Target, acetolactate synthase from Rhodobacterales (possibly one domain): MHLSDVLLDNNPGELWVRFRFIAPKIGSDIGRIGYDVASVDMEHLCQTLAVTYVAKYELDAARVVISLSDRPIEFGRTSPDATQFFEAYRLEQSRCIWEGL

Starting nanobody, numbered sequentially: QVQLQESGGGLVQAGGSLRLSCAASGRISDNAYLGWFRQAPGKEREFVATIILKLNDMYYTDSVKGRFTISRDNAKNTVYLQMNSLKPDDTAVYYCAAMLVAKGDLNKVKSYDYWGQGTQVTVSS

The predicted pose of the binder on its target:
């Protein structure tokens, strides 16, 4: 699993920071990492990598969006063979507050 | 419970446009994914587009690249699929679908809990 992109997104008067990861092992089939397990990983990525990034670059981020894709894919696209999972968090005092995606 | 009702299908010439509507009734939280799938004769139902309501993020399959636009109208509790530059290969029954809580892949039929009855789109050459 590795970070492929960070997108800074000004959305209705607040900053969202999108962290896009490549996670080759995610999927719906047996032997793949499903959404339930991946959601634990996404929370961890928010609380560790995202919080650190936001602090380093002094970003006033209101929301963090974590995305996992099993392969490189253009933002806003998917294909029949691709798997993508998403979670969103509010940032409050360096804490990721899960928004229940 | 959620009920989904599609409308706007019909016969159109290649190169033409149609706008499909999906009216949703019942409780839809902003955590939902609302999307469109289609099924051509003899083929499996395939993903077309979805919107992640909380994020207002839209995702599209490659084959509708730059031609279709998903959007929503919160005042009418309605999701739209604007289909431009239609091709004969776009001929299918189009289904509106909802995943009320994120629990799976946005492009998989099995991730979606609620389905409309479908609306036929036929594109003639």

All structures and binding effects here are computed predictions, untested by experiment.

What happens when the binder's CDR3 swaps leucine 106 to phenylalanine?

Result: The candidate ranks far worse, so the starting nanobody remains the working design. Leu106 rests against target Thr78 and Phe86, whereas the variant has no reliable placement. Both side chains are hydrophobic, suggesting that the rigid ring is too bulky here.

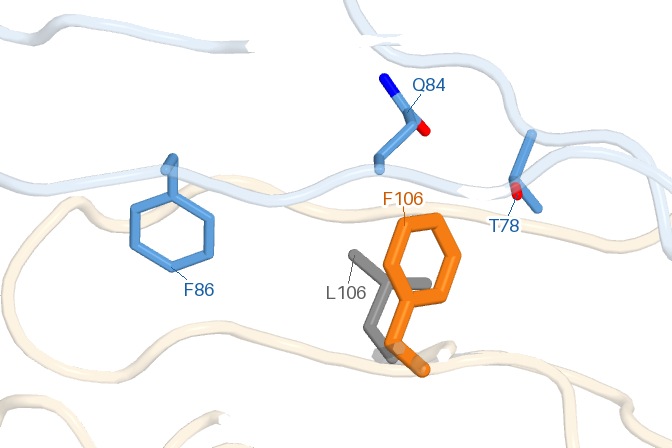
Leucine 106 to phenylalanine near target Thr78 and Phe86, with the old side chain gray, the new orange and target residues blue. Here and below, any dashes link polar atoms that lie close in one sampled model; the text follows the consensus of the predictions, so the two can differ.

How does the binder fare with lysine 54 to proline and leucine 106 to glycine?

Result: The pair is predicted to destabilize the complex greatly, leaving its geometry uncertain. In CDR2, Lys54 hydrogen-bonds to the backbone of target Glu99 and touches target Leu101. Proline may distort that loop, while glycine removes the side chain lying against target Thr78 and Phe86.

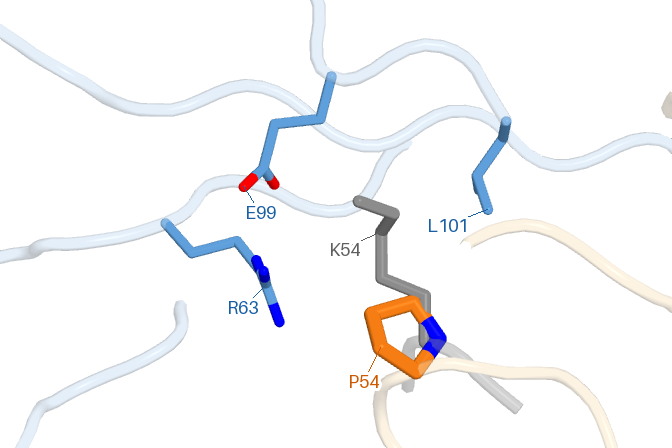
Lysine 54 to proline, overlaid on the earlier pose near target Glu99 and Leu101.

What about isoleucine 52 to threonine with alanine 102 to valine?

Result: This candidate ranks far worse and cannot be placed confidently. Binder Ile52 contacts target Phe86, and binder Ala102 contacts target Leu101. Added polarity at the first hydrophobic contact or added bulk at the second could be responsible.

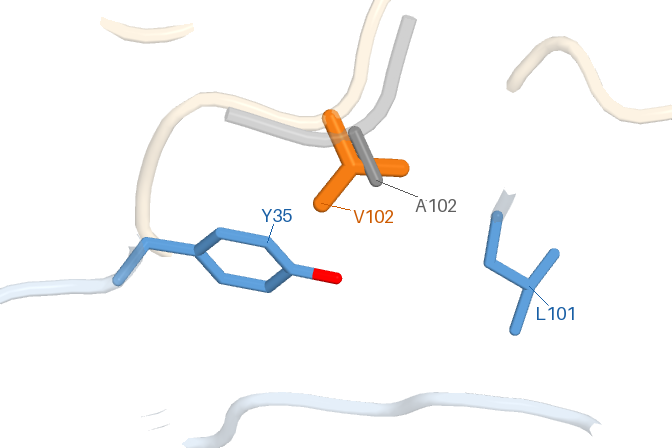
Alanine 102 to valine, overlaid on the earlier pose near target Tyr35 and Leu101.

How do leucine 55 to glutamate and aspartate 105 to threonine affect the complex?

Result: Strong destabilization is predicted, with no dependable binding mode. Leu55 lies against target Trp16, Arg63 and Val65, a largely hydrophobic patch that may resist a carboxylate despite the arginine. Threonine could also disturb Asp105's hydrogen bonds to target Thr83 and the Gln84 backbone.

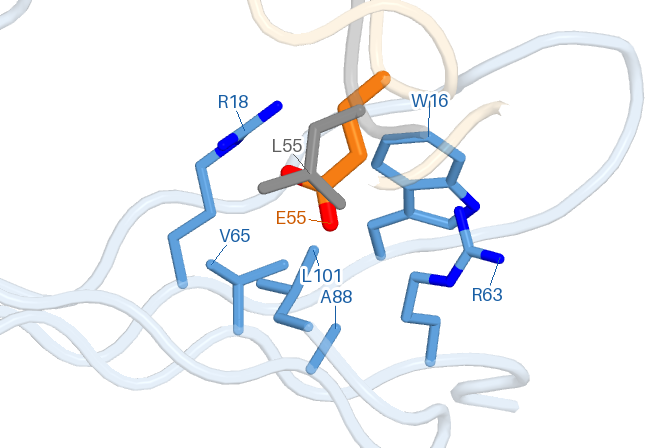
Leucine 55 to glutamate, overlaid on the earlier pose near target Trp16, Arg63 and Val65.

What follows from swapping the binder's valine 101 to arginine?

Result: It ranks better and becomes the working design. Val101 in CDR3 has no lasting target contact, but arginine reaches target Trp98. Packing its long side chain against that aromatic residue plausibly outweighs a lost hydrogen bond between binder Lys108 and the target Ala82 backbone.

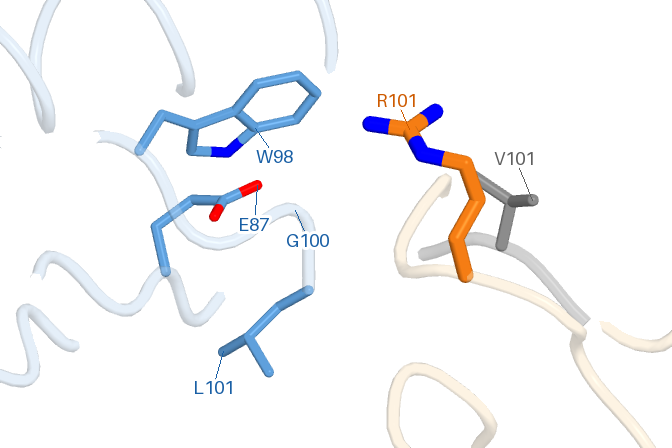
Valine 101 to arginine near target Trp98, Gly100 and Leu101.

How does CDR3 respond to aspartate 105 to histidine, asparagine 107 to leucine and lysine 110 to tryptophan?

Result: The trio ranks far worse, and its contacts are unresolved. Asn107 hydrogen-bonds to target Thr78 and the backbone of Ser79 and Ala82, which a leucine side chain cannot do. Asp105 touches target Thr83 and Lys110 only grazes target Ser28, though their replacements may also contribute.

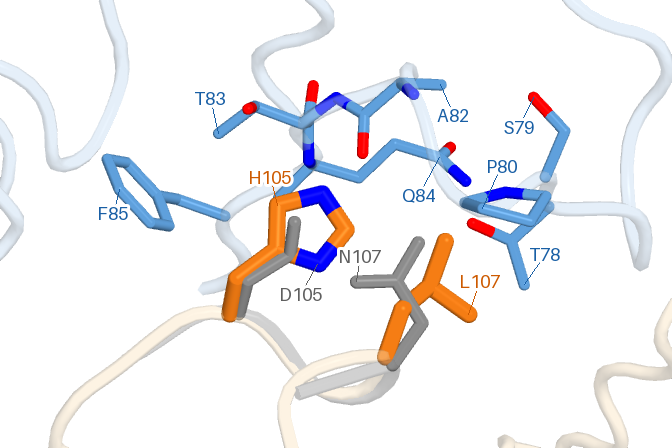
Aspartate 105 to histidine and asparagine 107 to leucine, overlaid on the earlier pose near target Thr78 and Thr83.

Where does a candidate with tyrosine 33 to glutamine and glycine 104 to tyrosine rank?

Result: Far below the working design. Gln33 in CDR1 loses a faint contact with target Phe86. Tyr104 packs against target Tyr35, which glycine only brushes, but binder Ala102 loses contact with target Tyr35 and Leu101. The new ring may gain its contact by displacing the neighboring loop residues.

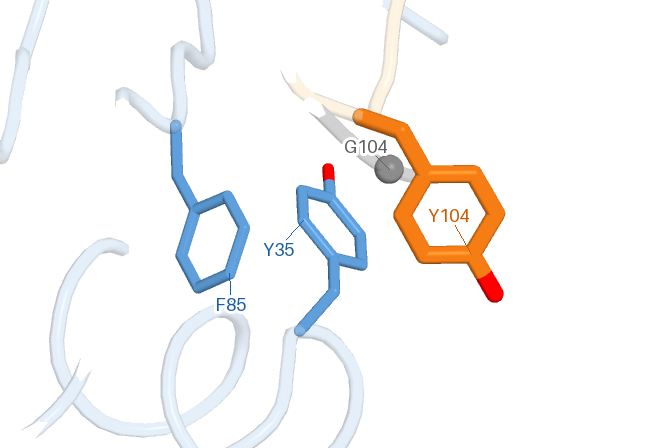
Glycine 104 to tyrosine near target Tyr35 and Phe85.

What if the binder swaps arginine 101 to tyrosine and aspartate 105 to asparagine?

Result: The complex is predicted to be much less stable. Arg101 packs against target Trp98 and Asp105 against target Thr83. With no trustworthy pose for the variant, the contacts do not explain the loss.

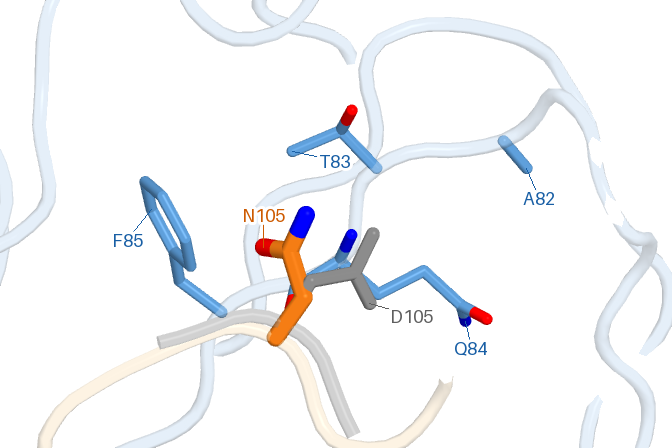
Aspartate 105 to asparagine near target Thr83 and Gln84.

What is the effect of alanine 102 to valine with lysine 103 to leucine?

Result: The candidate ranks far worse and finds no convincing fit. Ala102 sits against target Tyr35 and Leu101, while Lys103 skims that tyrosine. Both candidates carrying Val102 fare badly, hinting at crowding, but neither tests it alone.

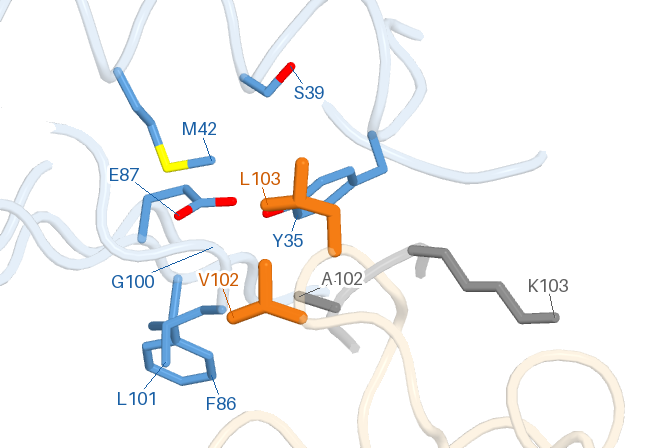
Alanine 102 to valine and lysine 103 to leucine, overlaid on the earlier pose near target Tyr35 and Leu101.

How does CDR2 respond to isoleucine 52 to serine and lysine 54 to isoleucine?

Result: These swaps are predicted to destabilize the complex sharply, and the binder's position becomes uncertain. Serine offers target Phe86 little hydrophobic surface, and isoleucine lacks lysine's amino group for bonding to the target Glu99 backbone. Either loss could matter.

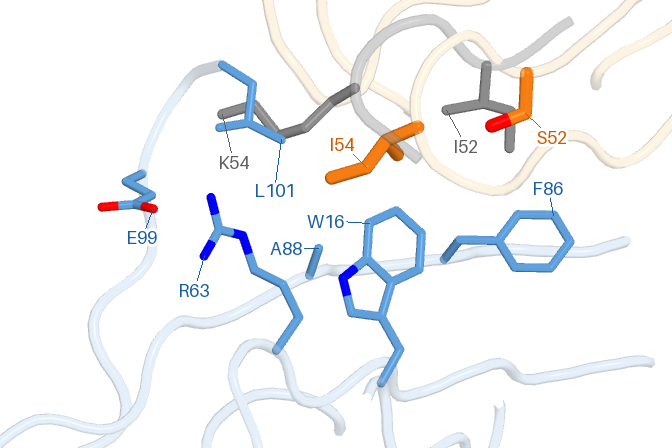
Isoleucine 52 to serine and lysine 54 to isoleucine near target Phe86 and Glu99.

What comes of aspartate 57 to proline, tyrosine 59 to tryptophan and arginine 101 to tyrosine?

Result: This combination ranks far worse, without a reliable arrangement on the target. Proline cannot keep Asp57's salt bridge to target Arg18. Tryptophan may overfill Tyr59's place against target Gly76, Arg77 and Phe86, and the contact with target Trp98 is also at risk.

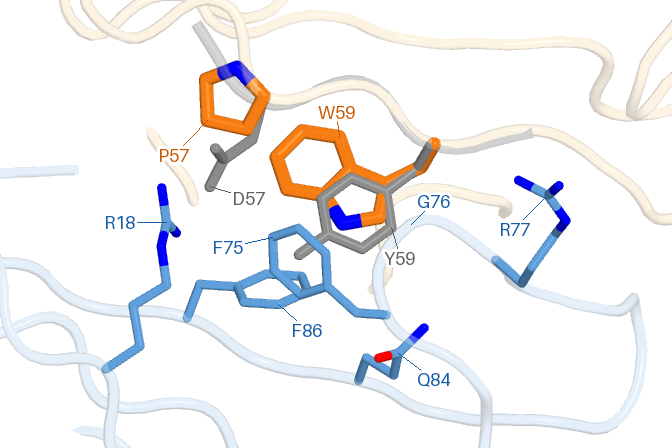
Aspartate 57 to proline and tyrosine 59 to tryptophan, overlaid on the earlier pose near target Arg18, Arg77 and Phe86.

How does the binder fare with lysine 103 to arginine and aspartate 105 to serine?

Result: The pair is predicted to stabilize the complex and joins the working design. Arg103, like lysine, hardly reaches target Tyr35. Ser105 keeps the contact with target Thr83 and restores a hydrogen bond to the Gln84 backbone, while binder Lys108 regains its bond to target Ala82. Compact serine may seat the loop better, although neither swap is isolated and binder Lys110 now approaches the like-charged target Arg32.

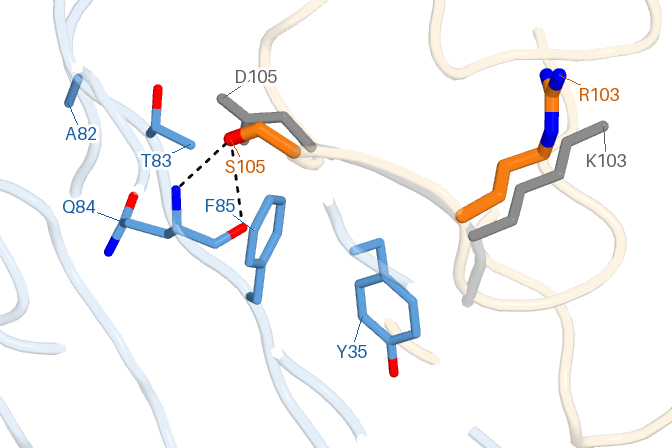
Lysine 103 to arginine and aspartate 105 to serine near target Tyr35, Thr83 and Gln84.

What does lysine 108 to arginine do?

Result: It ranks about the same, so Lys108 stays. Both residues hydrogen-bond to the backbone of target Pro80 and Ala82. Arginine adds a bond to target Thr83 without evident benefit.

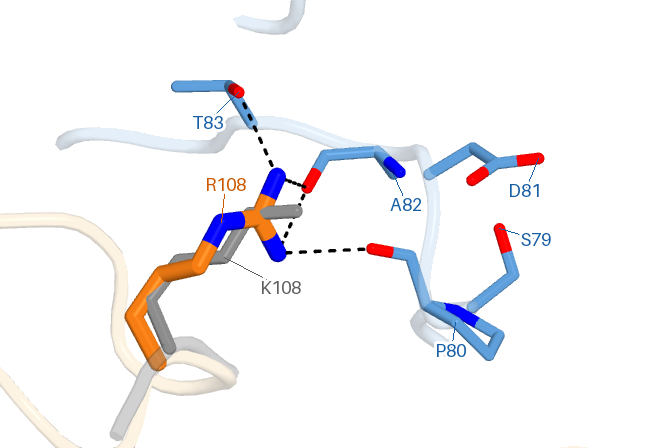
Lysine 108 to arginine near target Pro80, Ala82 and Thr83.

What about asparagine 31 to leucine, alanine 32 to serine and alanine 102 to glycine?

Result: The candidate ranks better, and all three swaps enter the working design. Leu31 loses asparagine's hydrogen bond to the target Gly100 backbone, but Ser32 gains contact with target Leu101. Gly102 trades alanine's packing for a backbone-to-backbone hydrogen bond with that same leucine, which binder Ile52 and Leu55 now touch too. Binder Arg101 also reaches target Gly100. Removing the methyl group may let the target's tail settle closer, though the swaps cannot be credited separately.

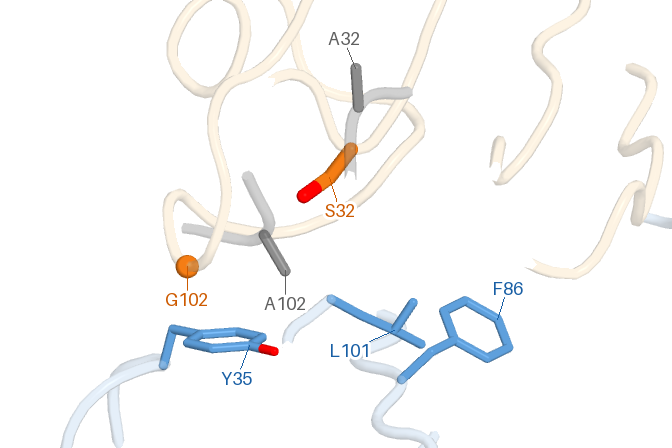
Alanine 32 to serine and alanine 102 to glycine near target Tyr35 and Leu101.

How do leucine 55 to glycine, tyrosine 59 to phenylalanine and glycine 102 to tyrosine affect the complex?

Result: They are predicted to destabilize it severely, leaving no credible pose. Gly55 has no side chain to offer target Trp16, Arg63, Val65 and Leu101. Phe59 keeps the ring but drops the hydroxyl, and Tyr102 may obstruct the backbone bond to target Leu101.

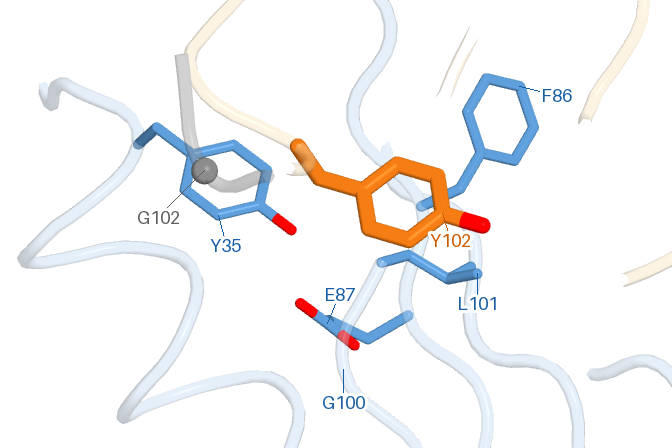
Glycine 102 to tyrosine, overlaid on the earlier pose near target Tyr35 and Leu101.

What happens with glycine 102 to aspartate alone?

Result: It ranks worse, so Gly102 stays. Aspartate packs against target Tyr35 and Leu101 but loses the backbone hydrogen bond, and binder Arg101 leaves target Gly100. A backbone bond gained between binder Asp62 and target Thr78 apparently does not compensate. Close backbone approach seems more valuable here than side-chain packing.

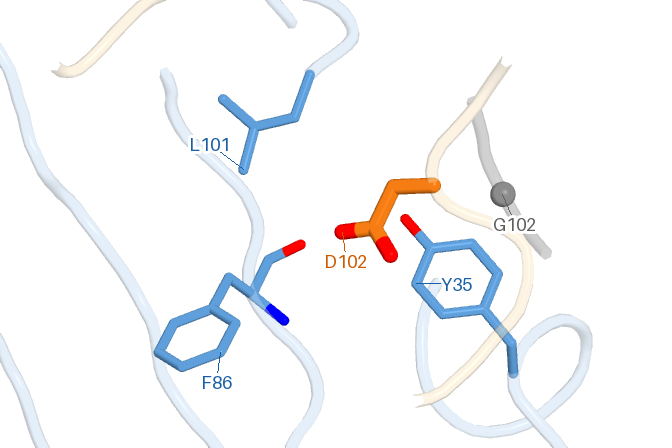
Glycine 102 to aspartate near target Tyr35, Phe86 and Leu101.

The best design carries Leu31, Ser32, Arg101, Gly102, Arg103 and Ser105. It ranks far better than the start, with a confidently predicted interface.

Its sequence: QVQLQESGGGLVQAGGSLRLSCAASGRISDLSYLGWFRQAPGKEREFVATIILKLNDMYYTDSVKGRFTISRDNAKNTVYLQMNSLKPDDTAVYYCAAMLRGRGSLNKVKSYDYWGQGTQVTVSS

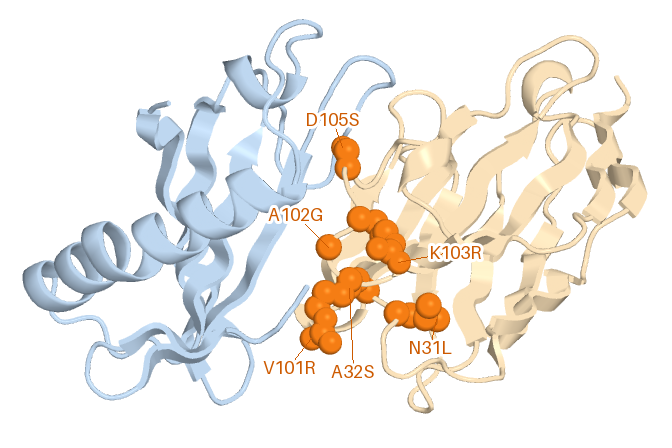
The whole final complex, with the target pale blue, the binder pale orange and side chains differing from the start as orange spheres.

The predictions favor a binder with hydrophobic Ile52, Tyr59 and Leu106 around target Phe86, and Leu55 against target Trp16 and Val65. Polar contacts surround these: acidic Asp57 pairs with target Arg18, Lys54 bonds to the target Glu99 backbone, and framework Tyr60 makes backbone bonds with target Gly76 and Thr78. Along target residues 78 to 84, the favored partners are hydrogen-bond donors: a small serine at 105, asparagine at 107, and lysine or arginine at 108. At the target's tail, they are a long arginine at binder position 101 and glycine at 102.

The clearest things to avoid are phenylalanine at 106 and aspartate at 102. More tentatively, because those swaps come in combinations, the predictions disfavor bulk at 102 or 104, proline in CDR2, and giving up the hydrophobic side chains at 52 and 55.